# Minibinder changes against a Devosia MarR-type protein

An arginine just beyond a run of glycines marks the binding site on the target, an HTH MarR-type domain-containing protein from Devosia. All structures and binding effects described here come from computation and await experimental testing.

Target sequence: MTAIERFIEQMGLLSQEGGGARIAGRIFGLLLVEGREMSLHEISERLQVSRASVSTNARELAKRSILRLTSHAGDRQDYYELSESPYFTMLEQMAEQFHRHARVIAECIVPMEGVAPEALQRIGDLSNFYEKSAEILQNWAVALREDKAPHKDVE

Starting minibinder: NEFFELYEFRVENIDILIADIENDPDADSPENRALLAELRQLKRDLHDIARRMRAAGGDPSEYAELFMEFQAKRRQFARADDYRELIYAAKNQ

Predicted complex (target, then binder):
């Protein structure tokens, strides 16, 4: 197994650990290595994955703006490549998830009656943890976006 | 509406995988029959979540709960898709 093949396999395992498909992680890893657009057929051949599963997973990654779908005049194939800012998109999505966790927990507290003050404090602390974590991730996403802008040299 | 666009998108992905399995010469195998049943149930579950989301009328607590269910269905689909590929790989040896 080559080092590149091992990297692609590990990307699949990391995706699976995070609750996603192994195939999605392998597609992302392949496109990181290749750094160019690839058709569904080419991805299918390189990963030895059915075209249907490549399609579902590439479509998922593109819906999340990690990949982008491209097309060419006179060519009916769908091509995928890395988005220009996939890490910005990843951080924004993580932040949104943590905001939702905080909101869900805060909403659960509202109908609680007869719960010990210490339990309410612990639950409130958890909601606040998610809210603060979301703010940190969003600030990082903003910083990554600004790194894509032209900037002057600093000494 | 962002939820309903994502719901329609997820149904399309389920339908892509269902069609792939239905066109498999071995569609009647125990593994593929079970996978088809799971995917068809998953699609019915998404339709039910969408119906309940429409009925929620903007209640934030109910929306959050339904969105959590919806996200769990995404993880279930991801596992089913990976399992389909194990079946696919076994046939190509």
């Amino acid at each position: 197994m080559t080092a590149i093949e091992r990297f692609i396999e590990q990307m699949g395992l990391l995706s699976q650990e995070g609750g996603g498909a192994r195939i999605a992680g392998r597609i992302f890893g392949l496109l990181l290595v290749e750094g160019r657009e690839m058709s569904l057929h080419e991805i299918s051949e390189r990963l030895q994955v059915s075209r249907a599963s490549v399609s579902t997973n590439a479509r998922e990654l593109a819906k999340r703006s990690i990949l982008r779908l491209t097309s060419h005049a006179g060519d009916r194939q769908d091509y995928y490549e890395l988005s220009e800012s996939p890490y910005f998109t990843m951080l924004e999505q993580m932040a949104e998830q943590f905001h939702r966790h905080a909101r869900v927990i805060a909403e659960c507290i509202v109908p609680m009656e007869g719960v010990a003050p210490e339990a309410l404090q612990r639950i409130g602390d958890l909601s606040n943890f998610y809210e603060k974590s979301a703010e940190i991730l969003q600030n990082w996403a903003v910083a990554l976006r600004e790194d894509k802008a032209p900037h002057k040299d600093v000494e | 509406n962002e939820f309903f666009e994502l719901y329609e998108f997820r149904v399309e992905n389920i339908d892509i995988l269902i069609a792939d399995i239905e066109n498999d010469p071995d569609a009647d195998s125990p593994e593929n029959r079970a996978l088809l049943a799971e995917l068809r149930q998953l699609k019915r579950d998404l339709h039910d979540i969408a119906r309940r989301m429409r009925a929620a009328g903007g209640d934030p607590s109910e929306y959050a709960e339904l969105f959590m269910e919806f996200q769990a269905k995404r993880r279930q689909f991801a596992r089913a898709d990976d399992y389909r590929e194990l079946i696919y790989a076994a046939k190509n040896q």

The 93-residue binder meets the target through helices 1 and 3. Helix 1 lies along the target's Ala52 to Lys63, while helix 3 reaches Arg22, the loop before it, and Arg100. Each mutant is compared with the template, the best design up to that point.

## N92R

Binder Asn92, at the end of helix 3, has no stable contact with the target. With arginine there, computed binding is essentially unchanged. Arg92 hydrogen-bonds to target Gln48, but such a peripheral bond probably adds little, and the template stays.

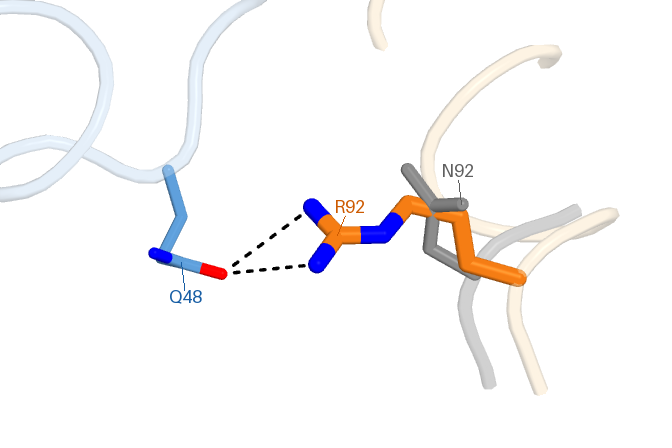
N92R beside Gln48, with the old side chain in gray, the new one in orange and the target in blue. The close-ups each come from a single predicted structure, whose polar contacts are dashed; a bond that most other predictions lack is treated as absent in the text.

## D81Q

Binder Asp81, in helix 3, hydrogen-bonds to target Ser53, Thr56 and Asn57. Glutamine comes out ahead in the prediction and enters the template. It keeps the bonds to Thr56 and Asn57 but leaves Ser53, and binder Ile16 and Phe77 lose some packing. The contacts alone do not explain the gain, though a longer, neutral amide may be easier to bury here than a carboxylate.

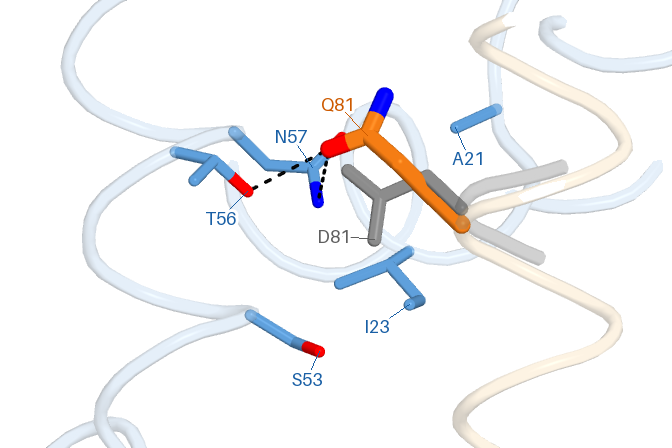
D81Q with target Ala21, Ile23, Ser53, Thr56 and Asn57.

## L6V

In helix 1, binder Leu6 rests against target Lys63. Valine makes no clear difference to the prediction. The shorter side chain only grazes Lys63, suggesting that this contact matters little. Leucine is retained.

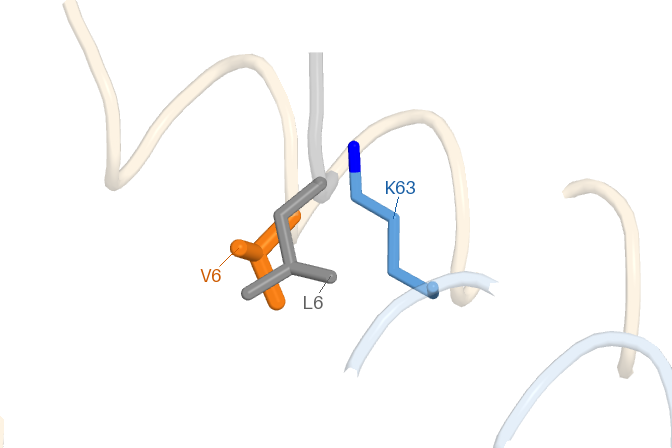
L6V with target Lys63.

## I16D

Binder Ile16, also in helix 1, lies against target Thr56 and Arg59. Computed binding goes down with aspartate, and the change is dropped. Asp16 forms a salt bridge with Arg59, but binder Glu12 loses its own, Asn13 loses its bond to the Thr56 backbone, and Gln81 releases Thr56. The new charge seems a poor substitute for nonpolar packing.

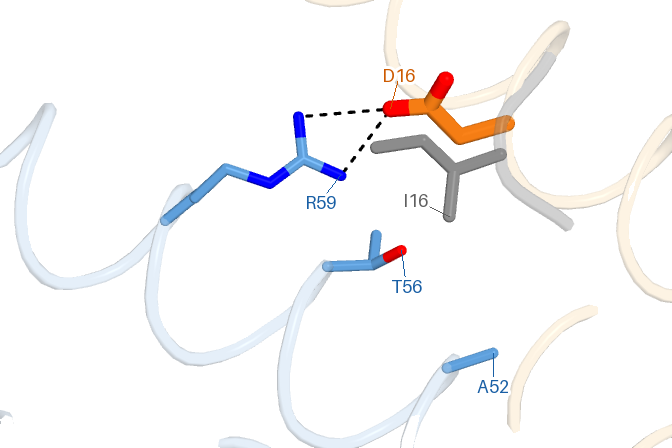
I16D with target Ala52, Thr56 and Arg59.

## S61L

Binder Ser61, early in helix 3, makes no lasting target contact. Leucine brings a predicted gain and is carried forward. It settles against target Glu107 and Cys108, and binder Pro60 now meets Glu107 too. The larger nonpolar side chain probably extends the interface to a surface that serine cannot reach.

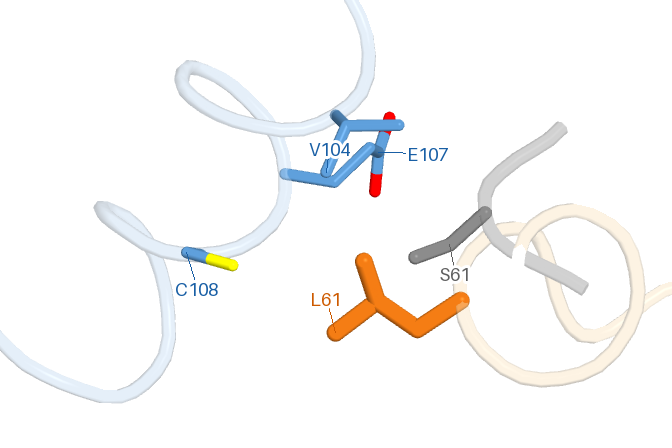
S61L with target Val104, Glu107 and Cys108.

## N92R with Gln81 and Leu61

Binder Asn92, still free of the target, is changed to arginine on the updated template. Computed binding holds level, so asparagine stays. This time Arg92 finds no steady partner, although binder Glu85 gains contact with target Ser50. The helix end appears to contribute little.

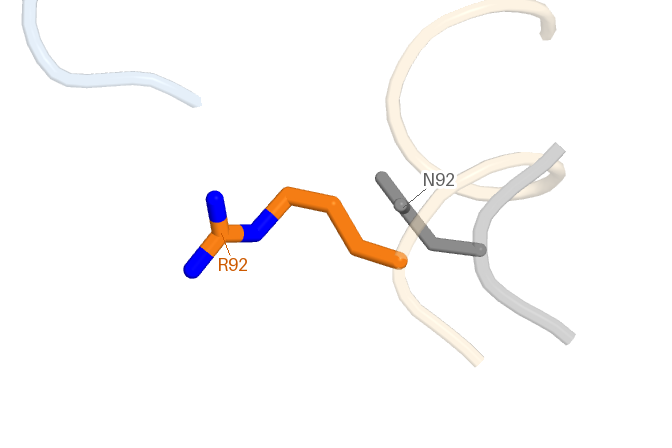
N92R, with no target residue near enough to draw.

## N13D

Binder Asn13, in helix 1, sits against target Thr56 and hydrogen-bonds to its backbone and to Arg59. Aspartate causes a large predicted loss and is not kept. Asp13 still touches Thr56 and forms a salt bridge with Arg59, but the backbone bond disappears, as does packing by binder Leu6 and Ile16. A likely reason is that the asparagine amide can donate a hydrogen bond to a backbone carbonyl, which a carboxylate cannot.

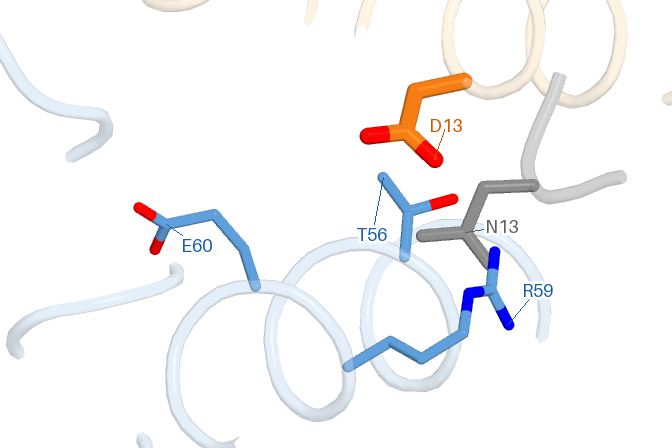
N13D with target Thr56, Arg59 and Glu60.

## R10T, R84E and L86D

Binder Arg10, in helix 1, only brushes target Glu60 in this template, and Arg84 and Leu86, in helix 3, have no stable contacts. Computed binding goes up, and the triple mutant becomes the template.

Thr10 stays clear of the target, Glu84 hydrogen-bonds to Ser53, and Asp86 forms a salt bridge with Arg22. Elsewhere, binder Arg74 pairs with Glu60, Arg79 bonds to the Gly20 backbone and Ile16 regains Ala52, while Asp82 and Glu85 give up some contacts. Added negative charge plausibly suits this arginine-bearing surface, but no single change can be credited.

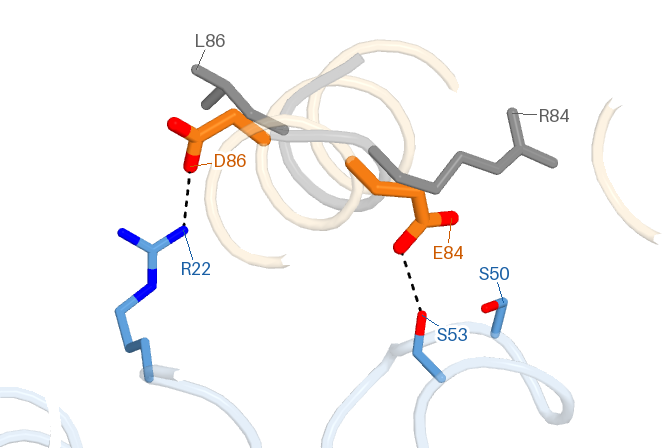
R84E and L86D with target Arg22, Ser50 and Ser53.

## N13W

Binder Asn13, bonded to the target's Thr56 backbone and Arg59, is replaced by tryptophan. This mutant comes out behind in the prediction and is set aside. Trp13 hydrogen-bonds to Thr56 and spreads over Asn57 and Glu60, and binder Glu2 pairs with Arg100. However, the original bonds are gone, and Leu6 and Ile16 lose packing. As with aspartate, the precise fit of the small amide seems hard to replace.

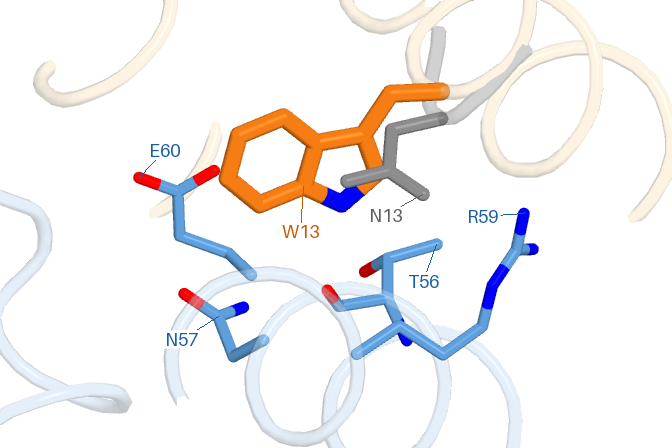
N13W with target Thr56, Asn57, Arg59 and Glu60.

## A78L, Q81Y and E85H

These changes lie along helix 3. Binder Ala78 sits against target Gly20 and Ala21, and Gln81 touches Ala21 and bonds to Thr56 and Asn57. Glu85 forms salt bridges with Arg22 and Arg26 and contacts Ile23 and Val49. Computed binding goes down sharply, and the template stands.

Leu78 makes only glancing contacts, and Tyr81 loses the hydrogen bond to Asn57. His85 bonds to the Gln48 backbone but has no salt bridges, and helix 1 also loses contacts. Crowding and lost charge pairing could both contribute, although the changes cannot be separated.

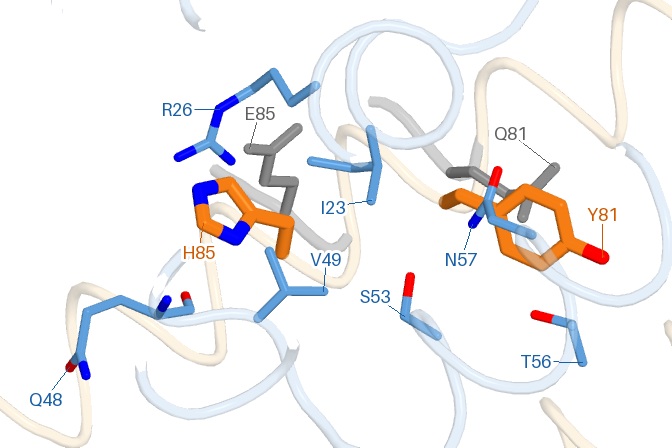
E85H and Q81Y with target Ile23, Arg26, Gln48, Val49, Ser53, Thr56 and Asn57.

## E2K

Binder Glu2, at the start of helix 1, has no regular partner on the target. Reversing its charge gives neither a predicted gain nor a loss. Lys2 is equally unengaged, consistent with a position outside the interface, and is not adopted.

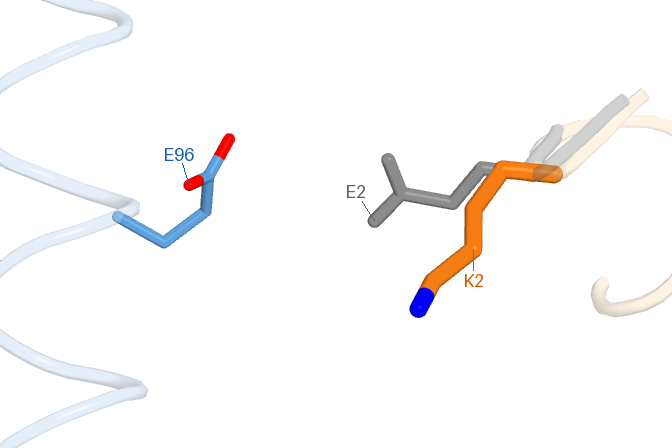
E2K with target Glu96.

## I16M, D82E and E84M

Binder Ile16 covers target Ala52, Thr56 and Arg59. In helix 3, Asp82 hydrogen-bonds to Gln16 and the Arg22 backbone, and Glu84 to Ser53. The mutant falls far behind in the prediction and is discarded. Its placement on the target is too uncertain to assign contacts, so the responsible change is unknown.

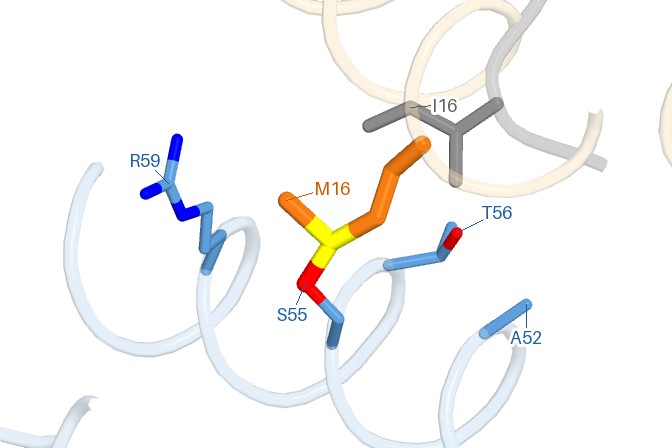
I16M with target Ala52, Ser55, Thr56 and Arg59.

## P60R

Binder Pro60, at the start of helix 3, leans on target Glu107. Arginine leaves computed binding about where it was. It touches the same glutamate without forming a salt bridge, which may explain why the charge brings no benefit. Proline remains.

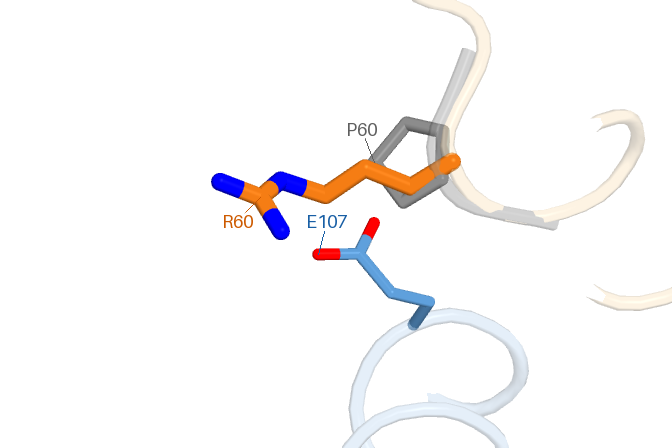
P60R with target Glu107.

## L6M, R74K and D82W

Binder Leu6 contacts target Lys63, Arg74 pairs with Glu60, and Asp82 bonds to Gln16 and Arg22. Changing them together produces a large predicted loss, so none is kept. Met6 leaves the target and Lys74 preserves the salt bridge. Trp82 rests on Arg22 without any of the aspartate's hydrogen bonds, and binder Arg79, Gln81 and Glu85 lose contacts nearby. Position 82 is the likeliest cause, though this mutant does not isolate it.

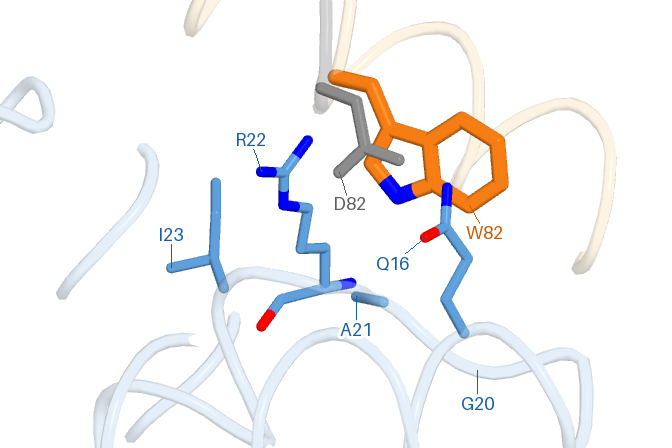
D82W with target Gln16, Gly20, Ala21, Arg22 and Ile23.

## D82A

Binder Asp82, bonded to target Gln16 and the Arg22 backbone, is now changed alone. With alanine, computed binding goes down steeply, and aspartate stays. Ala82 has no stable contact and the binder shifts: Glu85 gains a bond to Ser53, but Leu6, Asn13 and Pro60 lose contacts. The short carboxylate probably anchors the whole binder at the start of the Arg22 helix, consistent with the large predicted losses in the mutants containing glutamate or tryptophan here.

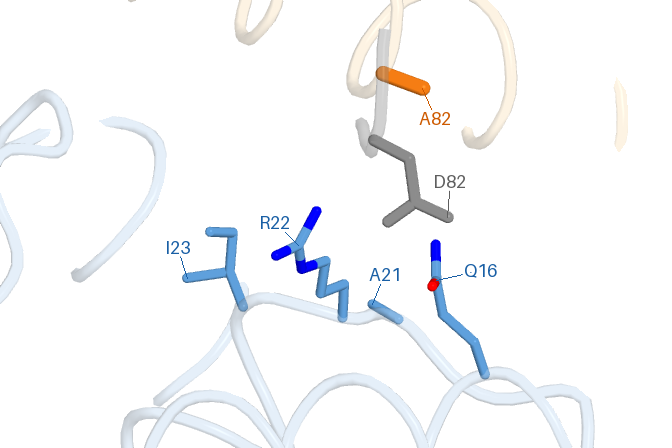
D82A with target Gln16, Ala21, Arg22 and Ile23.

## D86L

Binder Asp86 forms a salt bridge with target Arg22. Restoring leucine has little effect on the prediction, and the template is unchanged. The bridge disappears, along with some contacts of binder Gln81 and Asp82. It therefore seems dispensable, and is unlikely to account alone for the predicted gain that accompanied its introduction.

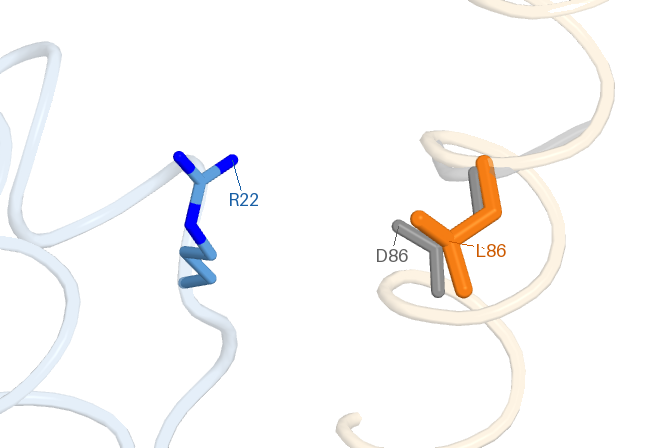
D86L with target Arg22.

## Q71R

Binder Gln71, in helix 3, lightly touches target Arg100. The arginine mutant comes out about even in the prediction and is not carried forward. Like charges now lie close together, perhaps tolerated because both side chains are flexible.

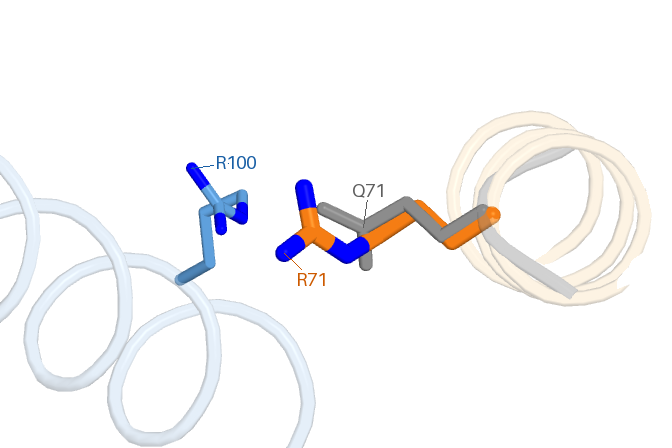
Q71R with target Arg100.

## What the target favors

The best design carries R10T, S61L, D81Q, R84E and L86D. It comes out far ahead of the start in the prediction, with a confidently modelled interface.

Final minibinder: NEFFELYEFTVENIDILIADIENDPDADSPENRALLAELRQLKRDLHDIARRMRAAGGDPLEYAELFMEFQAKRRQFARAQDYEEDIYAAKNQ

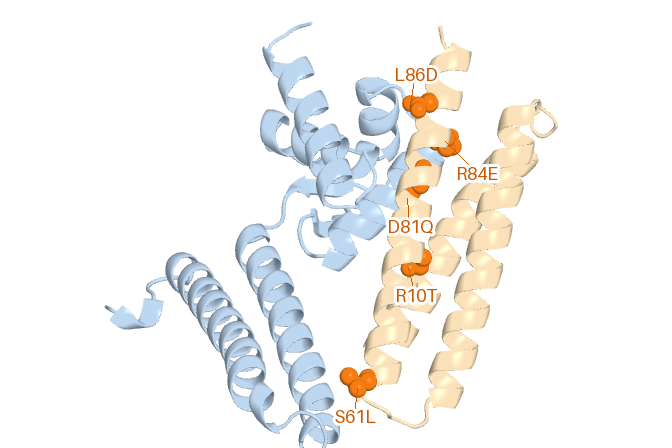
The final complex, with the target in pale blue, the binder in pale orange and side chains that differ from the start as orange spheres.

The predictions favor a binder anchored by short polar side chains: Asp82 at target Gln16 and the Arg22 backbone, and Asn13 at Thr56 and Arg59. Around these, they favor nonpolar Ile16 over Ala52, Thr56 and Arg59, neutral Gln81 at Thr56 and Asn57, and Leu61 against Glu107. Small Ala78 at the glycine loop and acidic Glu85 at Arg22 and Arg26 also look worth keeping, though they were changed only as part of a group.

The changes to avoid are those that trade backbone hydrogen bonds or close packing for charge or bulk, or simply remove an anchor. Aspartate at binder position 13 or 16 lowers computed binding despite a new salt bridge to Arg59. The single changes tried at positions 2, 6, 60, 71, 86 and 92 make little predicted difference.